Researcher: The target is a hemerythrin-like domain-containing protein from an unclassified Sphingomonas. Its helical face mixes exposed aromatic rings and small nonpolar residues with scattered charges. How does a 63-residue minibinder cover the greasy parts while satisfying the polar ones?

The target sequence is: MIERSTLSDEHAAILEIAGAILDIIAQPDFDVILAIKMRWRLGHALAVHLAKEDKIIYPRLKQQGNAQVADLAQRFEREMGGLSVEYQRYMVAWAGESIRADRDAFRADTRRILSLLALRVEREEAELYPMYEATGETAAVTGGHLAPPFAKSG

The starting binder is: MSKYIEQFVKNMIINAREAYKEEELTDDEFLKKVIKEMKEDAENWDDEYEEMVVRVVKKVINS

Predicted starting complex, target first:
Amino acid sequence: MIERSTLSDEHAAILEIAGAILDIIAQPDFDVILAIKMRWRLGHALAVHLAKEDKIIYPRLKQQGNAQVADLAQRFEREMGGLSVEYQRYMVAWAGESIRADRDAFRADTRRILSLLALRVEREEAELYPMYEATGETAAVTGGHLAPPFAKSG
Amino acid sequence: MSKYIEQFVKNMIINAREAYKEEELTDDEFLKKVIKEMKEDAENWDDEYEEMVVRVVKKVINS
Repeated sequence: MIERSTLSDEHAAILEIAGAILDIIAQPDFDVILAIKMRWRLGHALAVHLAKEDKIIYPRLKQQGNAQVADLAQRFEREMGGLSVEYQRYMVAWAGESIRADRDAFRADTRRILSLLALRVEREEAELYPMYEATGETAAVTGGHLAPPFAKSG
Repeated sequence: MSKYIEQFVKNMIINAREAYKEEELTDDEFLKKVIKEMKEDAENWDDEYEEMVVRVVKKVINS
């Protein structure tokens, strides 16, 4: 079982990187290579985090939750698909030469996409993660070890 | 693994290749760098995920 605190720590790290990117691009003549390197760092933090949600969070809620929980998980999963499309368009649109050609447009679009990311993080923390945590607590309280990958032998 | 995760990783790798083009990395050096940095962001990176990332990096290198 992955602890909610691990997922929330990943969110904090992601938002910290996003903040660093916003600080960099706020300078009128910011270093384009530095901005791209920081976006790469954000990207791999996001990719790993998204893969954990896809492999662990959504399947567990859909399989072990009631109909209302499963509906919530499906809604969050679908919305992440849409946000992923938006983020991918952002990554494709802003290669280094494109950024150099229009720093102002890149800055505005970066602020837009990172705002969408921050809102998604807030919704996961407020709605998705409490539901995930409660499902784990319910399994532990009933005394069944139906889901855990390990059993206590002592 | 959902298809959108793989596409996300692909676009991320394309951006990474551009970010490091001035370092003149060989293809093997680039692959190793990507894997190392992605592992630094994940404590529970499983073999299935790594195999997908390696496959995607090779696609990007060959495109």

Modeller: All structures here are computed, and every verdict on binding is a prediction from the modelled interface, not a measurement. Initially, the binder's first helix lies along the site, with its Phe8 among target Leu46, Leu50, Tyr87 and Met91. Its second helix meets target Trp40 and His44, and its third reaches target Lys55. Edits are always to the binder, and each step is compared with the working design, the best so far.

Researcher: What happens with Glu23→Ile, Glu37→Gln and Glu48→Ser?

Modeller: The result is a far poorer predicted binder. Glu23 and Glu48 formed salt bridges with target Lys37 and Lys55, and Glu37 hydrogen-bonded to target Trp40. Removing three acids may cost too much attraction, but the model finds no reliable placement to inspect.

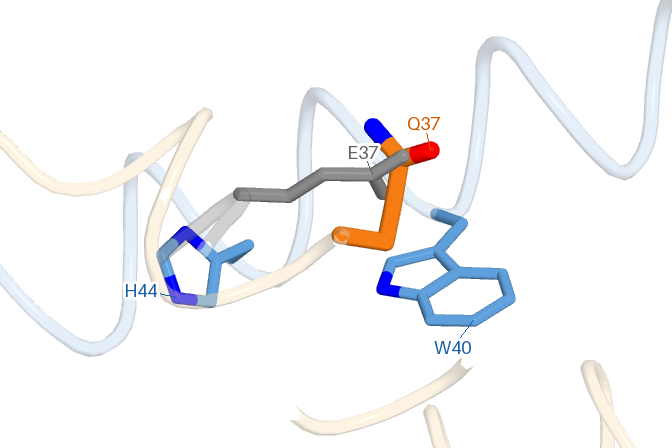
Binder Glu37→Gln near target Trp40 and His44, with the old side chain gray, the new one orange and target residues blue. The close-ups each come from a single predicted structure, whose polar contacts are dashed; the description keeps to bonds found in a majority of the models.

Researcher: And Gln7→Leu, Ala16→Glu and Asp46→Pro?

Modeller: These are expected to hurt. Leu7 only grazes target Gln88, where glutamine packed, while Glu16 still rests on target Trp40. Proline cannot keep Asp46's salt bridge to target Lys55, which plausibly contributes.

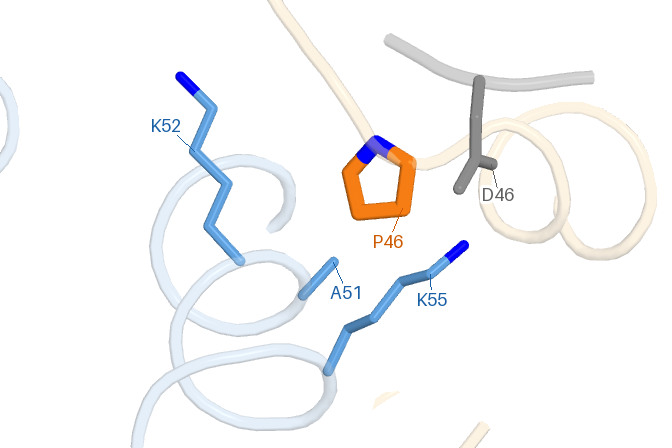
Binder Asp46→Pro with target Ala51, Lys52 and Lys55.

Researcher: What about Glu23→Asp with Glu48→His?

Modeller: By the model, binding becomes less likely. The salt bridges to target Lys37 and Lys55 both disappear. Aspartate keeps the charge but may be too short, and histidine offers no negative charge.

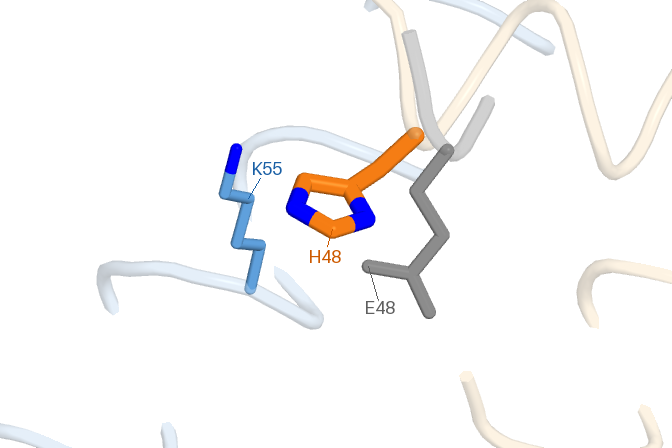
Binder Glu48→His with target Lys55.

Researcher: How do Tyr4→Asn, Phe8→Ile and Glu48→Lys fare?

Modeller: They give a poorer predicted binder. Ile8 reaches only target Gly43 and Gln88, abandoning the hydrophobic patch the ring covered. Asn4 hardly meets target Ser84, where tyrosine packed, and Lys48 puts a like charge in place of target Lys55's partner.

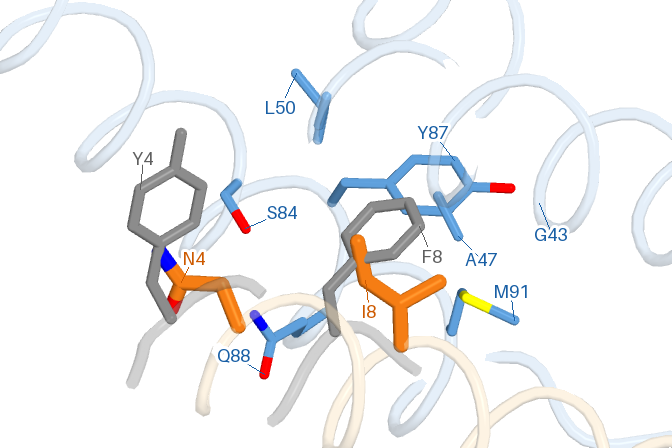
Binder Phe8→Ile and Tyr4→Asn with target residues including Leu50, Ser84, Tyr87 and Met91.

Researcher: Suppose we take Gln7→Tyr and Glu23→Phe.

Modeller: That is expected to hurt badly. Bulky rings replace a glutamine lying against target Gln88 and the acid paired with target Lys37. No trustworthy pose emerges, so neither ring can be singled out.

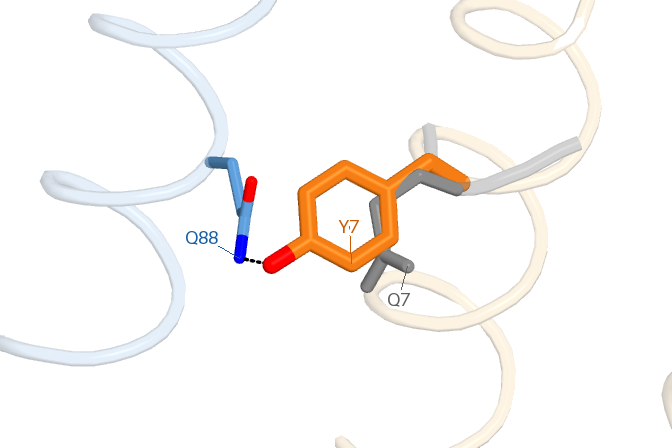
Binder Gln7→Tyr with target Gln88.

Researcher: What of Phe8→Leu with Val9→Ala?

Modeller: The pair is far less likely to bind, by the model, which cannot settle on an arrangement. Val9 only brushed target Ala47, whereas Phe8 was deeply engaged. I suspect leucine cannot fill the ring's space, though shrinking Val9 could also unsettle the binder's fold.

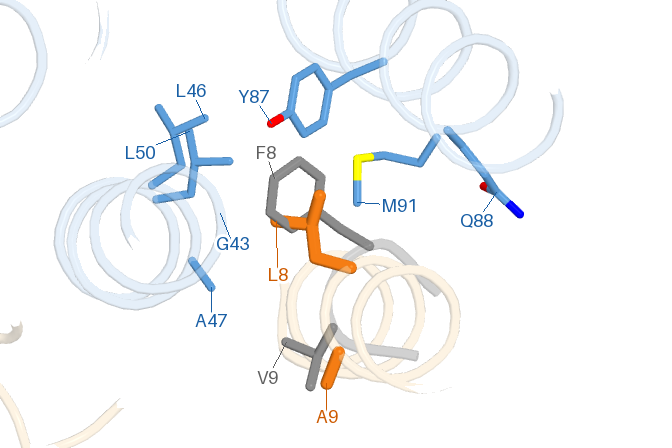
Binder Phe8→Leu and Val9→Ala with target residues including Leu46, Ala47, Leu50 and Tyr87.

Researcher: And Glu23→Pro, Ala42→Val and Asp46→Glu?

Modeller: Together they are expected to hurt. Val42 sits against target Val48 as alanine did, but positions 23 and 46 lose their salt bridges. Glu46 is still acidic, so pairing with target Lys55 seems to depend on geometry as well as charge.

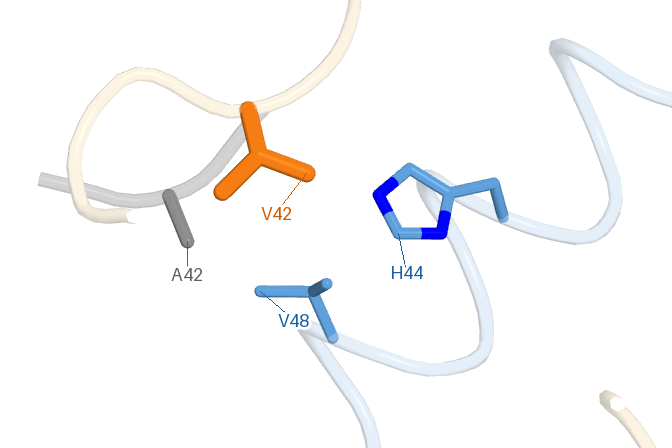
Binder Ala42→Val with target His44 and Val48.

Researcher: Where do Ile5→Val, Glu23→Leu and Val34→Thr lead?

Modeller: To a poorer predicted binder. Ile5 packed against target Leu50, Ala51 and Asp54; the shorter valine keeps only Ala51 and picks up Ala47. Polar Thr34 leaves target Trp40, and Leu23 cannot pair with target Lys37.

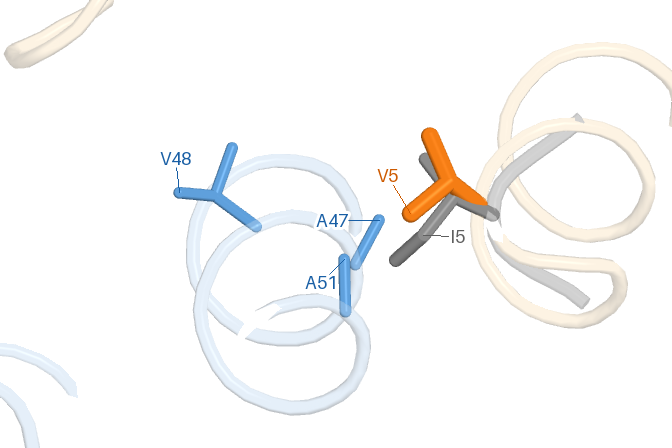
Binder Ile5→Val with target Ala47, Val48 and Ala51, the old binder laid onto the new pose.

Researcher: How about Met1→Lys, Glu23→Gln and Glu43→Ser?

Modeller: Binding is less likely, by the model. Positions 1 and 43 had little hold on the target and now have no steady contact. Neutral Gln23 loses the bridge to target Lys37, and binder Ser2 loses its backbone hydrogen bond to target Asp54. The unchanged edits so far leave us with the starting design.

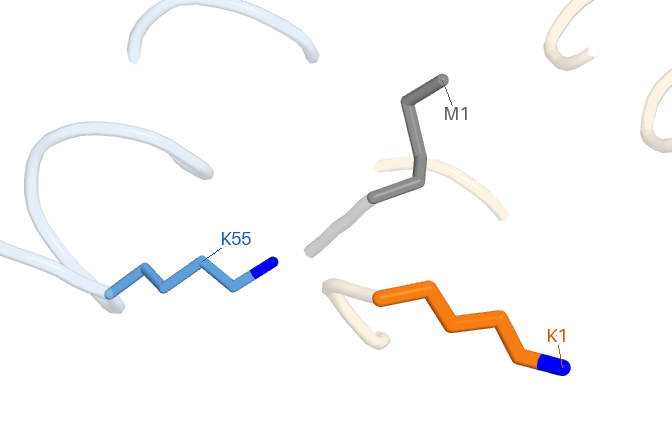
Binder Met1→Lys with target Lys55, the old binder laid onto the new pose.

Researcher: What do Asp41→Ser and Tyr49→Phe do?

Modeller: They are expected to help, and both enter the working design. Ser41 keeps the hydrogen bond to target His44, and Phe49 covers target Ala47, Val48 and Ala51 as tyrosine did. Binder Trp45 now packs against target Val48. Shedding a charge and a hydroxyl may make this surface cheaper to bury, though the contacts change little.

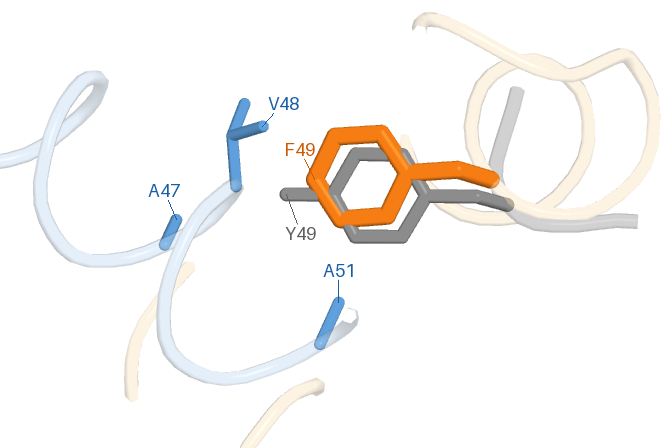
Binder Tyr49→Phe with target Ala47, Val48 and Ala51.

Researcher: And Gln7→Glu, Met12→Val and Glu24→Lys?

Modeller: This is a better predicted binder, so all three carry forward. Val12 keeps target Trp40, Gly43 and His44, trading Ala47 for Met91. Glu7 draws back from target Gln88, Lys24 makes no steady contact, and binder Glu18 gains packing on target Ile36. Compact valine may let the helix seat better, but its share is not isolated.

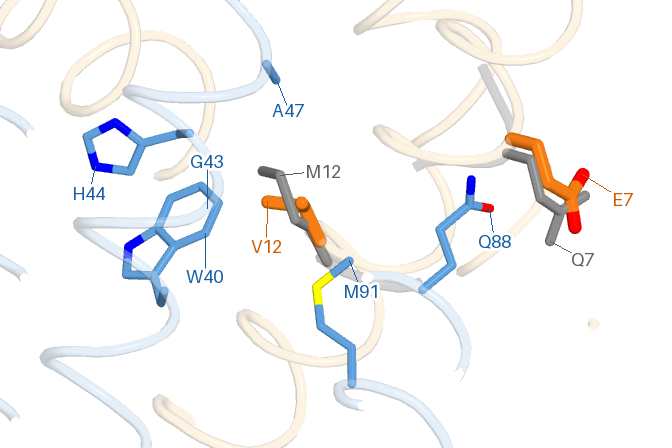
Binder Met12→Val and Gln7→Glu with target residues including Trp40, His44, Gln88 and Met91.

Researcher: What follows from Ser2→Leu with Glu18→Phe?

Modeller: A poorer predicted binder. Ser2 hydrogen-bonded to target Asp54 through both backbone and side chain, and leucine makes neither bond. Phe18 packs against target Ile36, Gly96 and Glu97 but gives up a hydrogen bond to the Gly96 backbone. The added nonpolar surface apparently fails to repay those losses.

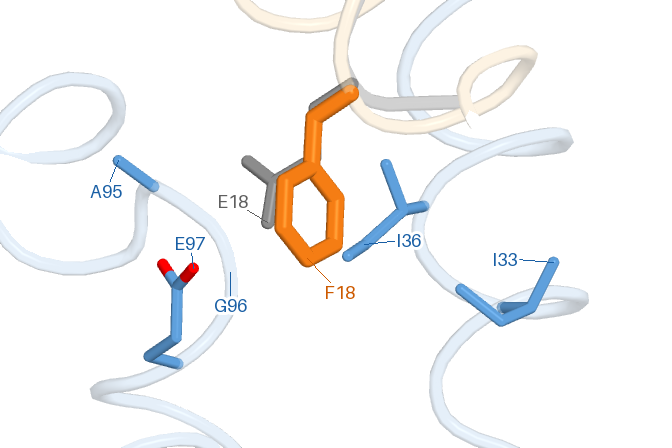
Binder Glu18→Phe with target residues including Ile36, Gly96 and Glu97.

Researcher: And Ser2→Leu alongside Val12→Pro and Glu48→Asn?

Modeller: That combination is expected to hurt greatly. The bonds to target Asp54 and Glu48's bridge to target Lys55 vanish. Pro12 loses target Gly43 and His44 and, lacking a backbone NH, probably distorts the helix.

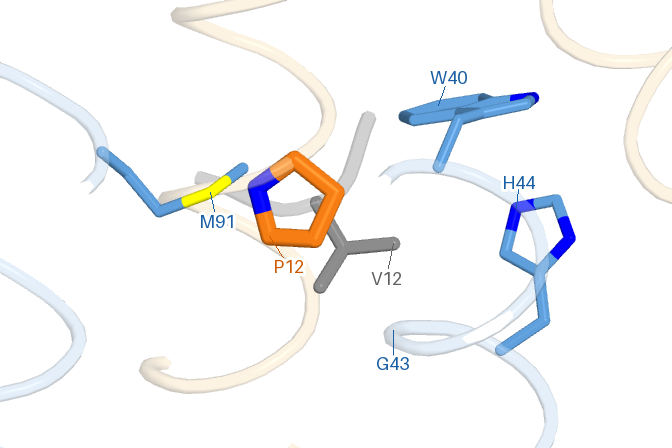
Binder Val12→Pro with target Trp40, Gly43, His44 and Met91.

Researcher: How does Glu18→Leu with Ala42→Glu compare?

Modeller: It is about as likely to bind, by the model, and is not adopted. Leu18 keeps target Ala95 but loses Ile36 and the Gly96 hydrogen bond. Glu42 gains a salt bridge to target Lys52 while approaching the like-charged target Glu10. Gains and losses may cancel.

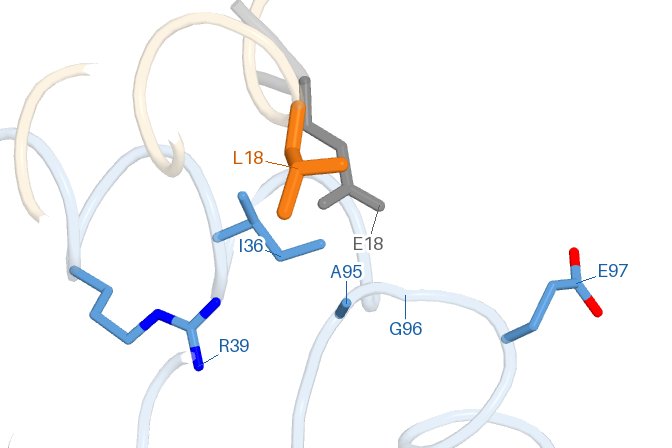
Binder Glu18→Leu with target residues including Ile36, Ala95 and Gly96.

Researcher: What about Val9→Glu and Glu18→Arg?

Modeller: The design becomes a much poorer predicted binder. Arg18 loses all of glutamate's contacts, possibly repelled by nearby target Arg39. Glu9 merely skims target His44 and puts charge at a formerly nonpolar position. Hydrogen bonds from binder Ser2 and Ser41 go too, suggesting a wider disturbance.

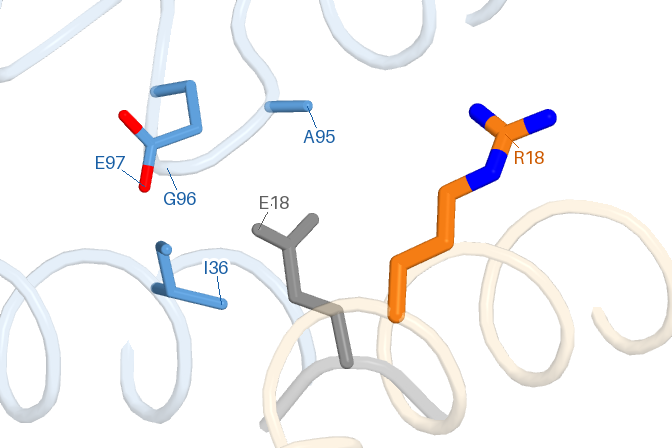
Binder Glu18→Arg with target Ile36, Ala95, Gly96 and Glu97.

Researcher: And Tyr20→Lys with Phe49→Leu?

Modeller: These are expected to make little difference, and the working design stands. Lys20 still lies on target Trp40 but loses tyrosine's hydrogen bond to it. Leu49 hardly reaches target Val48 and Ala51, and binder Glu23 loses its salt bridge. New packing elsewhere, including binder Ala19 on target Trp40, may compensate.

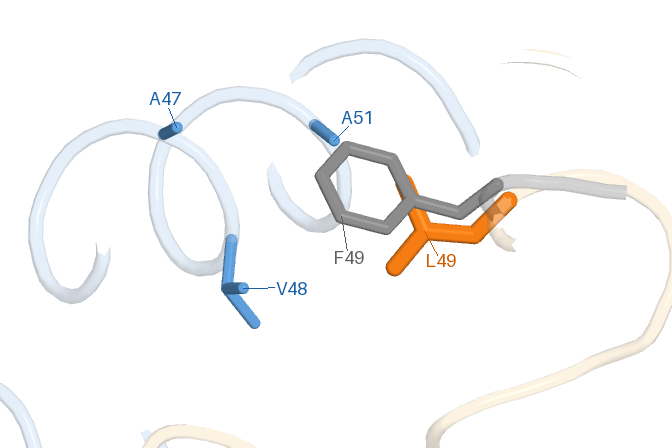
Binder Phe49→Leu with target Ala47, Val48 and Ala51.

Researcher: What comes of Phe8→Leu, Ile13→Glu and Asp46→Ser?

Modeller: Binding is far less likely, by the model, and the binder shifts. Leu8 leaves the patch around target Leu50 and Tyr87 for Trp40 and His44, while binder Tyr4 moves onto target Leu50. Glu13 loses target Trp40, and Ser46 loses target Lys55. The shift suggests Phe8 helps hold the helix in register.

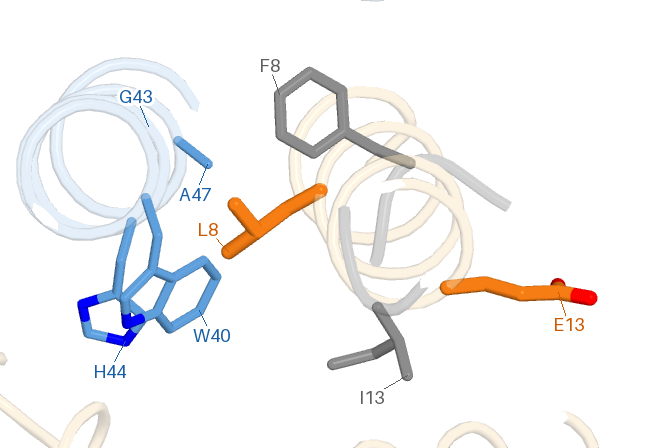
Binder Phe8→Leu and Ile13→Glu with target Trp40, Gly43, His44 and Ala47, the old binder laid onto the new pose.

Researcher: How about Val12→Pro, Ala16→Ser and Phe49→Tyr?

Modeller: They are expected to hurt severely, leaving no dependable pose. Val12 and Ala16 both rested on target Trp40. Tyr49 was accommodated in the starting design, so proline in mid-helix is the likelier cause.

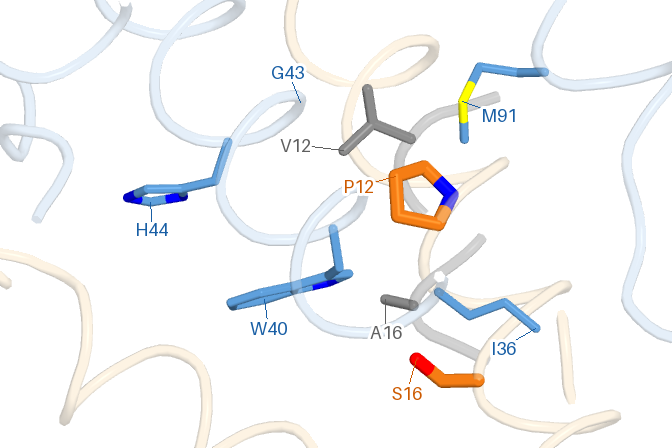
Binder Val12→Pro and Ala16→Ser with target residues including Ile36, Trp40 and Met91.

Researcher: And Glu37→Asp, Glu43→Ser and Asn44→Glu?

Modeller: They yield a better predicted binder and join the working design. Asp37 keeps the hydrogen bond to target Trp40, adds a backbone hydrogen bond to target His44, and packs against both. Positions 43 and 44 previously only skirted the target; now Ser43 hydrogen-bonds to target Glu10 and Lys52, and Glu44 packs on target Ile2. Shorter side chains may permit a closer approach, though Ser43 made no steady contact in its earlier combination. Binder Glu23's salt bridge is lost.

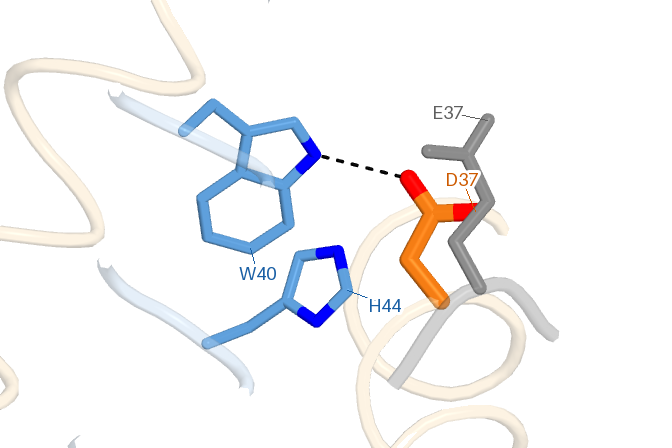
Binder Glu37→Asp with target Trp40 and His44.

Researcher: Which design is best overall?

Modeller: That last one, a far better predicted binder than the start, with a confidently modelled interface. It carries Gln7→Glu, Met12→Val, Glu24→Lys, Glu37→Asp, Asp41→Ser, Glu43→Ser, Asn44→Glu and Tyr49→Phe.

Its sequence is: MSKYIEEFVKNVIINAREAYKEEKLTDDEFLKKVIKDMKESASEWDDEFEEMVVRVVKKVINS

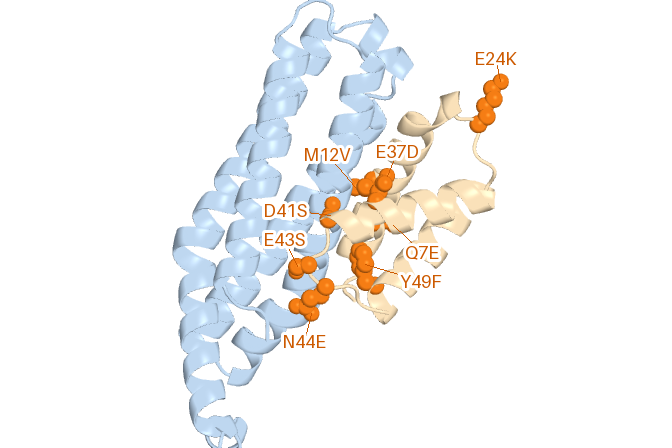
The final complex, with the target pale blue, the binder pale orange and side chains that differ from the start as orange spheres.

Researcher: So what does this target want from a binder?

Modeller: Since edits came in groups, individual roles are inferences. The predictions favor an aromatic anchor at binder position 8, against target Leu46, Ala47, Leu50 and Tyr87, with Ile5 alongside. Target Trp40 is best surrounded by the binder's compact Val12, Ala16 and Ala19, along with Tyr20, Val34 and Met38. Binder Phe49 suits target Val48 and Ala51, though leucine was tolerated in one combination.

Around that core, they favor polar groups of the right reach: binder Ser2 for target Asp54, Asp37 and Ser41 for target Trp40 and His44, Ser43 for target Glu10 and Lys52, and the acids Asp46 and Glu48 for target Lys55. Binder Glu18 suits the target's Gly96 backbone, although that bond could be traded away. Every step replacing binder Glu23 fared worse, yet the best design lacks its salt bridge, so that contact is not essential in the model.

The predictions argue against smaller aliphatic residues at binder position 8, proline at 12, new charges at 9 or 13, arginine at 18, and removing the acids that face target Lys55.